Student: A phenylalanine stands out among the glycines and arginines in the loops of this site. The target is a pentapeptide repeat-containing protein from Cyanophyceae, or possibly one domain of it.

Target sequence: MSRYIPMPIDELVSRYAQGERIFAGVKITVYDSILDGVDLSGVNLCGSKLEGNWSGVNLSNSWLNGANLQATFINADLTGSSLRGAELAEAEFMGANLQTASLRGAGLGQTLMTDANLSYADLRGAFMEEVGLERADLTRANLEGAIGVEIDYWRNQGCIM

Starting 63-residue minibinder: MSDEDFKGMPKDKAKIYKIYFEAIDSGISAESLTKVKKLLLSGITDPDEFAKLVNEVIKKDRQ

The two are predicted to dock like this:
């Protein structure tokens, strides 16, 4: 039974601005706030649940291992982040930057990643059934053992590999 | 996997993810990894129970 500590987004942003970085195991729902350009780089949200609209947020170099990210991250910056074992199923990551991210063992079933940058990402053992990769950049991504991704199909659909 | 990968996570949850990643690294088949993922999603909170079930999957995979 997973229990999350509820935290309003305004509290996260305020404490981050004061220098705090560790917010593991929280639940944060973003309904009406606009996070485009908000800097949460390097934050630790391991095991947390992020709900709602996180579009445009800067989560570069963040720690999101085991997090539930079944939410909207359109154009979010996740460059260099660690998402090992994270749950992204059915989430929206269109245009997100995941360059160099670790997605090892992450759940990406039915995740929409149109135009996402996954170059140099570590996708070993990721669950990628029905993932949407139209125009995604997978240059030098490590797909060893990735499950349910049809490489030839996506190459023919303009995915860069 | 280092403890830094799970900093701040509750201890039992971190143990479950460590067991999960060890299974991913063990070289078992895609079919068996799918079974392990289903166990992870089932909501088991006891790391010893999770380890037992994961080890059964790994054992069958090596047969």
């Amino acid at each position: 039974m997973s229990r999350y500590i509820p935290m309003p987004i305004d509290e996260l942003v305020s404490r981050y601005a004061q220098g705090e970085r560790i917010f593991a195991g929280v639940k944060i729902t973003v309904y009406d706030s606009i996070l485009d350009g908000v800097d949460l780089s390097g934050v630790n949200l391991c095991g947390s649940k992020l709900e709602g609209n996180w579009s445009g947020v800067n989560l570069s170099n963040s720690w999101l291992n085991g997090a539930n990210l079944q939410a909207t991250f359109i154009n979010a910056d996740l460059t260099g982040s660690s998402l090992r074992g994270a749950e992204l199923a059915e989430a929206e990551f269109m245009g997100a930057n995941l360059q160099t991210a670790s997605l090892r063992g992450a759940g990406l079933g039915q995740t929409l990643m149109t135009d996402a940058n996954l170059s140099y990402a570590d996708l070993r053992g990721a669950f990628m059934e029905e993932v949407g990769l139209e125009r995604a950049d997978l240059t030098r991504a490590n797909l060893e053992g990735a499950i349910g991704v049809e490489i030839d199909y996506w190459r023919n659909q303009g995915c860069i590999m | 996997m280092s403890d830094e990968d799970f900093k701040g996570m509750p201890k039992d949850k971190a143990k479950i993810y460590k067991i999960y990643f060890e299974a991913i690294d063990s070289g078992i088949s895609a079919e068996s990894l799918t079974k392990v993922k289903k166990l992870l999603l089932s909501g088991i909170t006891d790391p010893d129970e999770f380890a037992k079930l994961v080890n059964e999957v790994i054992k069958k995979d090596r047969q």

Tutor: That is the target's Phe127. Every structure and outcome here is a model's prediction, untested by experiment.

Student: The binder's Leu41, in helix 2, only grazes the target's Glu87. Does L41I improve affinity?

Tutor: No, predicted affinity is steady. Isoleucine also just brushes Glu87, so the exact shape probably matters little.

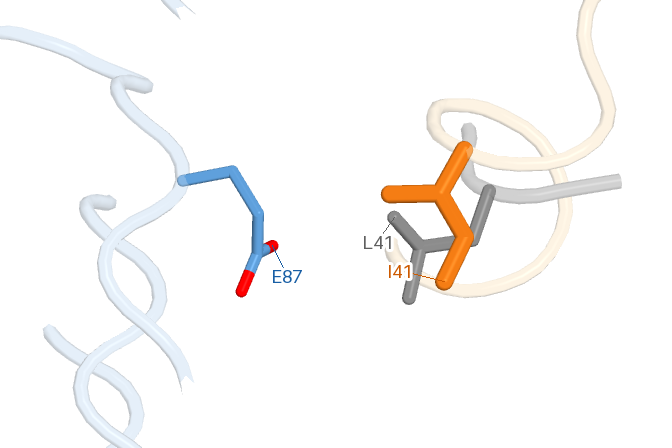
L41I beside the target's Glu87, with the old side chain gray, the new one orange and target residues blue. Only one of the repeated predictions is pictured each time, with dashes for its possible hydrogen bonds; the description keeps to bonds found in a majority of the models.

Student: Lys37, in the same helix, forms a salt bridge with the target's Glu87 and rests on Phe127. Is K37Y likely to strengthen binding?

Tutor: Yes, the prediction improves, making this the current lead. Tyrosine hydrogen-bonds to Glu87 and lies against Gly107 and Phe127. Its ring probably covers this flat patch better while keeping a polar link.

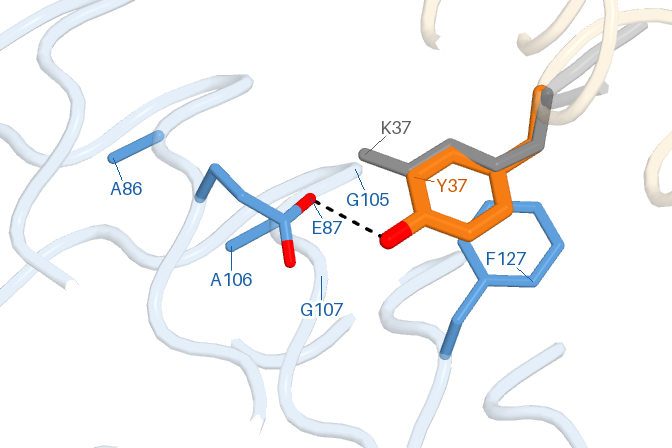
K37Y with the target's Glu87, Gly107 and Phe127.

Student: Phe21, in binder helix 1, sits against the target's Arg84 and Gly85. After F21Y, does binding go down?

Tutor: Yes, predicted binding falls sharply, and no reliable bound arrangement emerges. The added hydroxyl may be hard to accommodate.

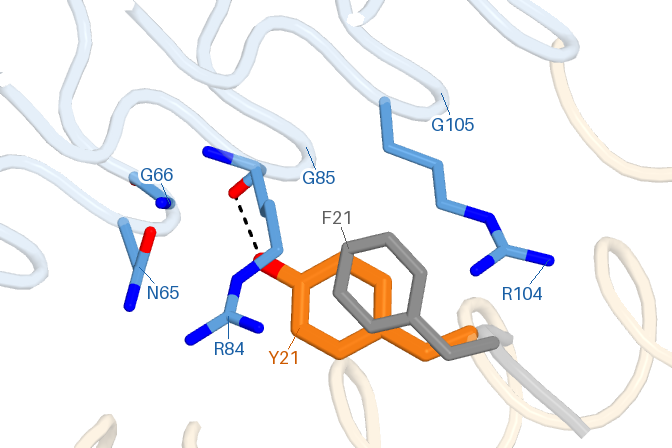
F21Y with the target's Arg84 and Gly85.

Student: Our Tyr37 contacts the target's Glu87, Gly107 and Phe127. Is Y37S predicted to strengthen or weaken binding?

Tutor: To weaken it greatly, leaving the binder's placement uncertain. Serine keeps a hydroxyl but presumably lacks the reach and surface to span those residues.

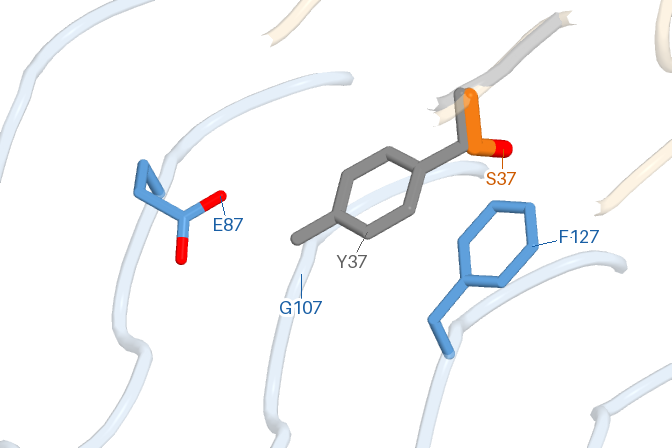
Y37S laid onto the earlier pose, with the target's Glu87, Gly107 and Phe127.

Student: Tyr17, in helix 1, covers the target's Gly66 and Gly85. True or false: Y17F strengthens binding.

Tutor: False; predicted binding is essentially unchanged. Phenylalanine covers both glycines too, so the hydroxyl seems dispensable. We keep tyrosine.

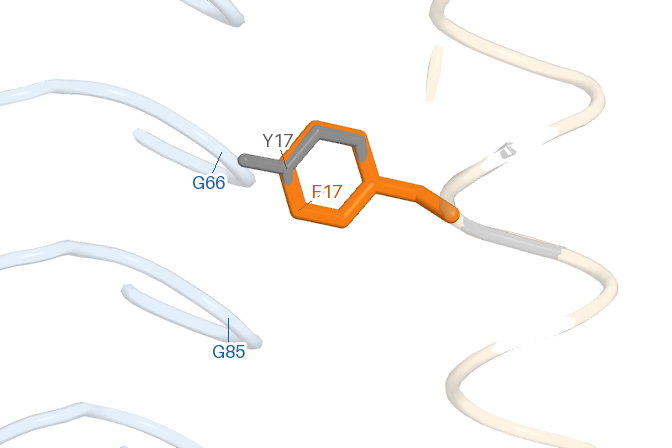
Y17F with the target's Gly66 and Gly85.

Student: Leu33, in helix 2, touches the target's Phe127 and Ile147. Does L33W improve affinity?

Tutor: Yes, computed affinity improves, and this becomes the current lead. Tryptophan stays against Phe127 and hydrogen-bonds to the target's Gly125 backbone, which leucine's side chain cannot do. That probably helps, though the binder also shifts its contacts: Ile24 settles against the target's Arg104, while Ala30 eases off Ile147.

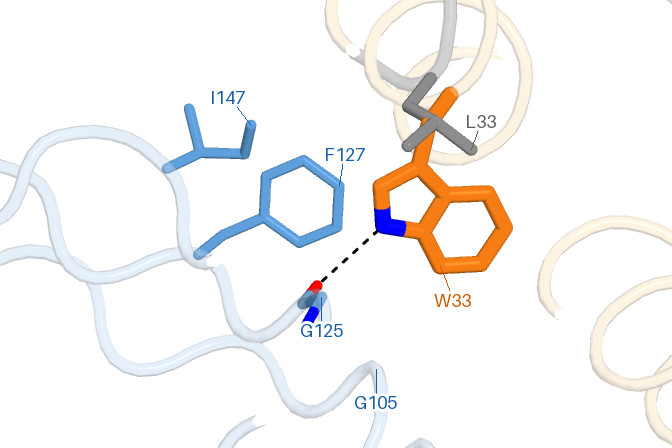
L33W with the target's Gly125, Phe127 and Ile147.

Student: Back to our Tyr17, over the target's Gly66 and Gly85. Is Y17A likely to strengthen binding?

Tutor: No, it is predicted to weaken it severely, with no dependable docking. Glycines leave backbone exposed for a ring to lie on, and alanine is probably too small to cover it.

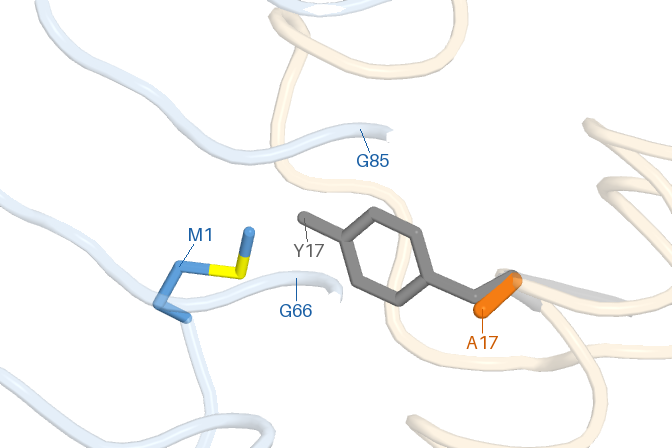
Y17A laid onto the earlier pose, with the target's Gly66 and Gly85.

Student: Gly8, in the binder's opening loop, lightly brushes the target's Ile22 and Ala24. After G8T, does binding go down?

Tutor: Yes, steeply, in the prediction. Threonine presses on Ile22, but our Lys7 loses its backbone hydrogen bond to the target's Asn44. The loop may need a bend that glycine adopts more easily.

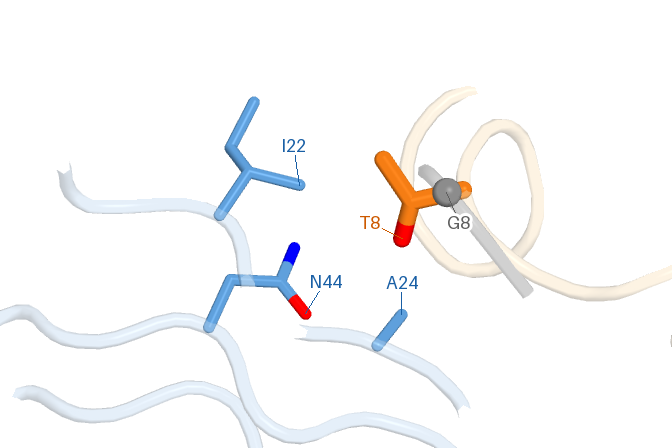
G8T with the target's Ile22, Ala24 and Asn44.

Student: Ile24, in helix 1, now leans on the target's Arg104. Is I24Q predicted to strengthen or weaken binding?

Tutor: To strengthen it, so this step gives the current lead. Glutamine still leans on Arg104 and adds hydrogen bonds to it and to the target's Arg124 backbone. An amide seems better suited than a hydrocarbon to these polar surroundings.

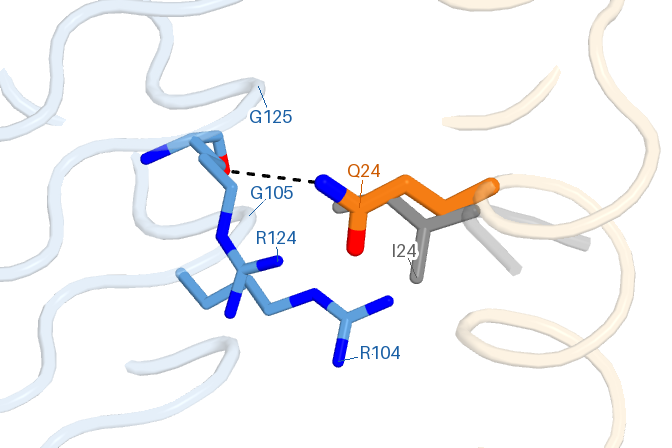
I24Q with the target's Arg104 and Arg124.

Student: Our Tyr37 hydrogen-bonds to the target's Glu87 and covers Gly107 and Phe127. True or false: Y37H strengthens binding.

Tutor: False; predicted binding gets weaker. Histidine keeps only the Phe127 contact, probably because it is too short for the rest. Our Gln24 also loses its hydrogen bond to Arg104.

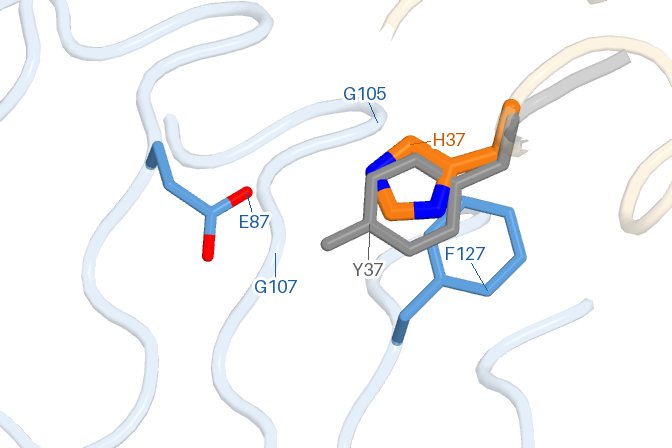
Y37H with the target's Glu87, Gly107 and Phe127.

Student: Lys7, in the opening loop, touches the target's Ile22, and its backbone bonds to Asn44. Does K7I improve affinity?

Tutor: No, modelled affinity holds steady. The backbone bond survives, while the Ile22 contact and the hydrogen bond from our Gln24 to Arg104 disappear. The backbone seems to matter more here than the side chain.

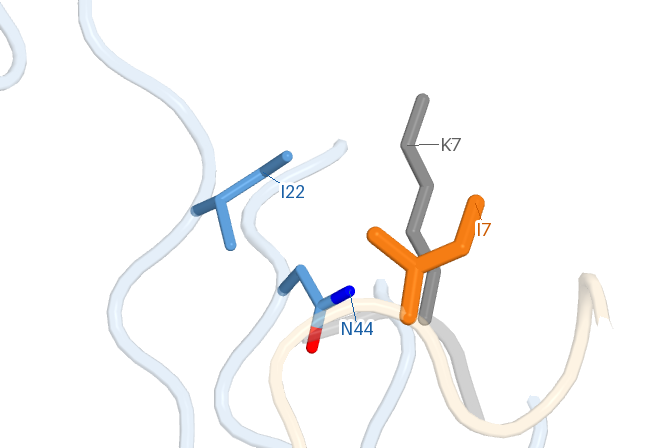
K7I with the target's Ile22 and Asn44.

Student: Our Phe21 rests on the target's Arg84. Is F21K likely to strengthen binding?

Tutor: No, it is expected to weaken it drastically, and the model finds no convincing complex. Lysine removes the ring and brings positive charge near an arginine; either could hurt.

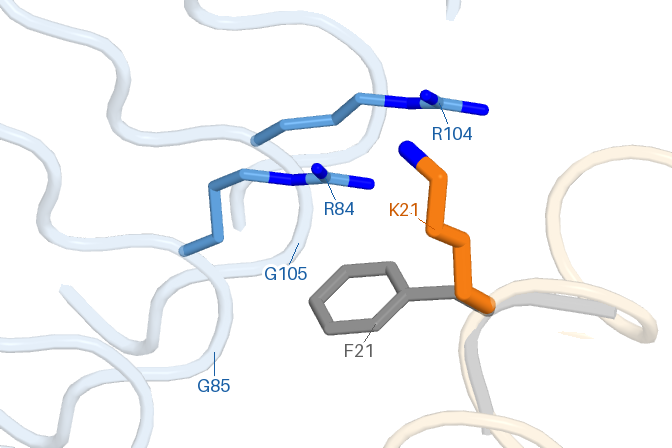
F21K laid onto the earlier pose, with the target's Arg84, Gly85 and Arg104.

Student: The binder's Met1, at its loop tip, also lies against Arg84. After M1K, does binding go down?

Tutor: No, it is predicted to stay level. Lysine hardly meets Arg84, suggesting that this terminal contact contributes little.

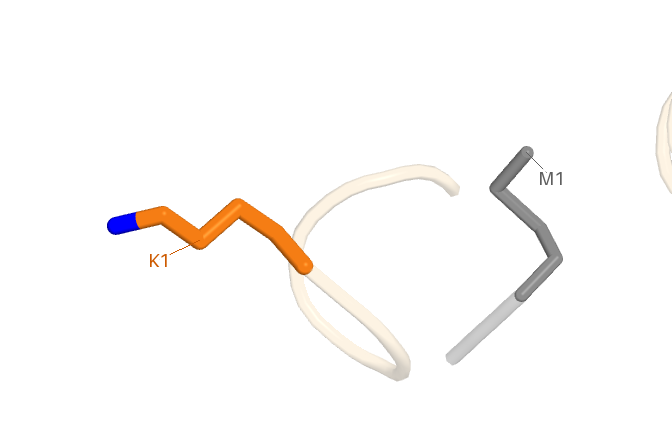
M1K with the old binder laid onto the new pose and no target residue near enough to draw.

Student: Asp25, in helix 1, forms a salt bridge with the target's Arg104. Is D25E predicted to strengthen or weaken binding?

Tutor: Neither; predicted binding stays about the same. Yet glutamate only skims Arg104, and our Gln24 loses its hydrogen bond there. The contacts don't explain why this costs so little.

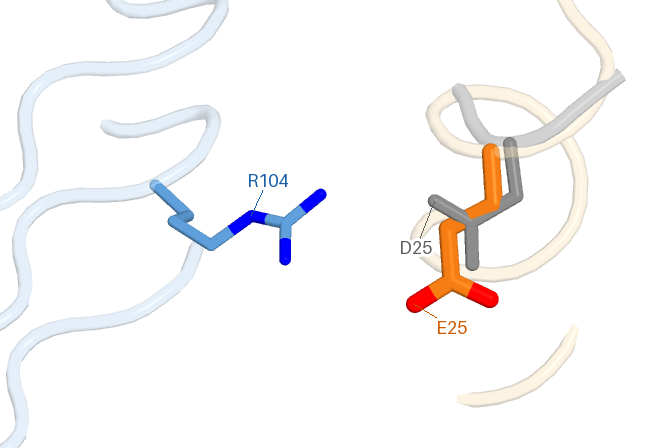
D25E with the target's Arg104.

Student: The current lead now carries Trp33 and Gln24, with Phe21 still on the target's Arg84. True or false: F21Y strengthens binding in this setting.

Tutor: False; predicted binding weakens, though less severely than before. Tyrosine rests on Arg84 and hydrogen-bonds to its backbone. Our Glu4 and Met9 gain contacts with the target's Trp63 and Asn65, respectively, while Gln24 loses its hydrogen bond to Arg104. Fitting the hydroxyl may require an unfavorable adjustment, so an added bond need not help.

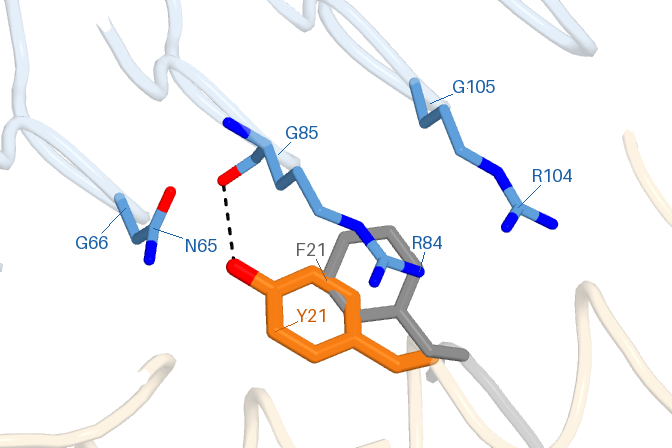
F21Y with the target's Asn65, Arg84 and Arg104.

Student: Lys13, in helix 1, hydrogen-bonds to the target's Gly47 backbone. Does K13M improve affinity?

Tutor: No, computed affinity is steady. Methionine nestles against the target's Arg3 and Gly47, perhaps making up for the lost bond. Our Gln24 again drops its hydrogen bond to Arg104.

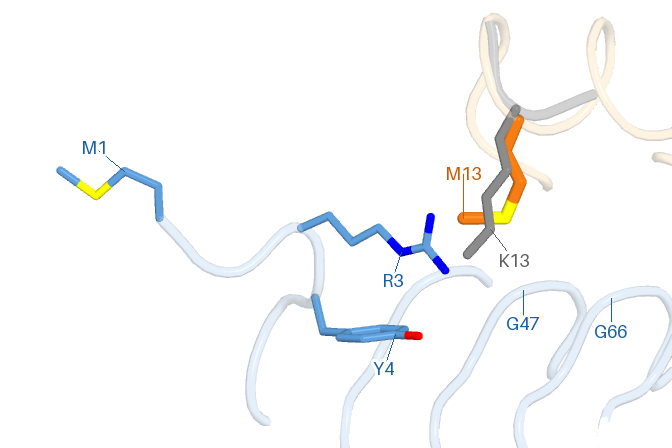
K13M with the target's Arg3 and Gly47.

Student: Ala30, in helix 2, scarcely reaches the target's Ile147. Is A30G likely to strengthen binding?

Tutor: No, it is predicted to be neutral. Glycine is just as marginal a contact, so the methyl group apparently adds little.

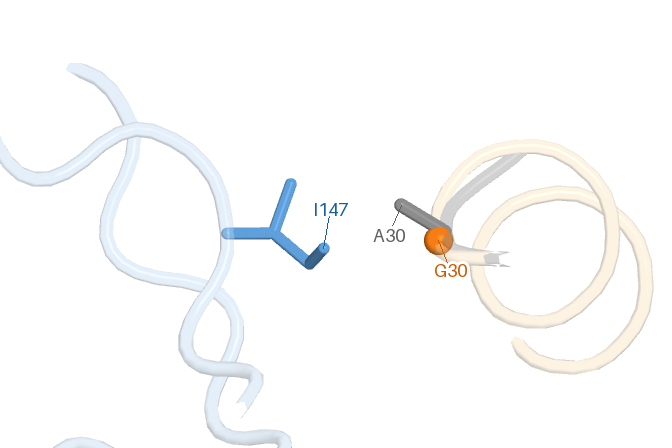
A30G with the target's Ile147.

Student: Which design comes out best?

Tutor: The one carrying K37Y, L33W and I24Q. Its predicted binding is far better than the starting design's, and its interface is modelled with confidence.

Final sequence: MSDEDFKGMPKDKAKIYKIYFEAQDSGISAESWTKVYKLLLSGITDPDEFAKLVNEVIKKDRQ

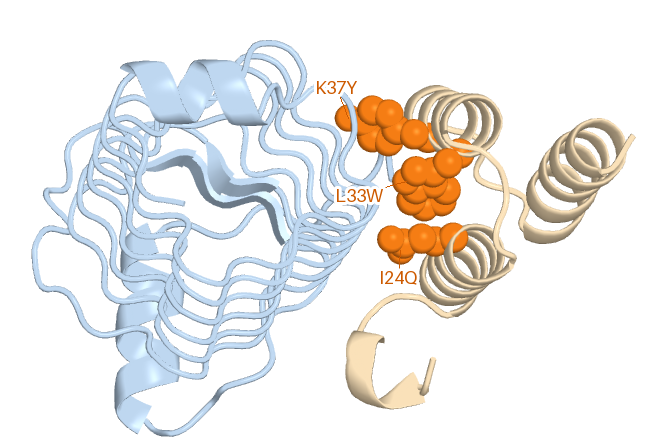
The final complex, with the target pale blue, the binder pale orange and the changed side chains as orange spheres.

Student: So what does this target want from a binder?

Tutor: The predictions favor aromatic rings against its glycine-rich loops. Binder position 17 takes tyrosine or phenylalanine over the target's Gly66 and Gly85, and position 21 prefers phenylalanine against Arg84. Around the target's Phe127, they favor rings that also form hydrogen bonds: Trp33 to the Gly125 backbone and Tyr37 to Glu87. Position 24 suits glutamine, reaching the target's Arg104 and Arg124 backbone, although its Arg104 bond can vanish at little predicted cost.

Binder positions 1, 7, 13, 25, 30 and 41 tolerate the changes tried, without gain. The predictions argue against shrinking the side chains at 17 or 37, placing tyrosine or lysine at 21, and replacing Gly8 with threonine.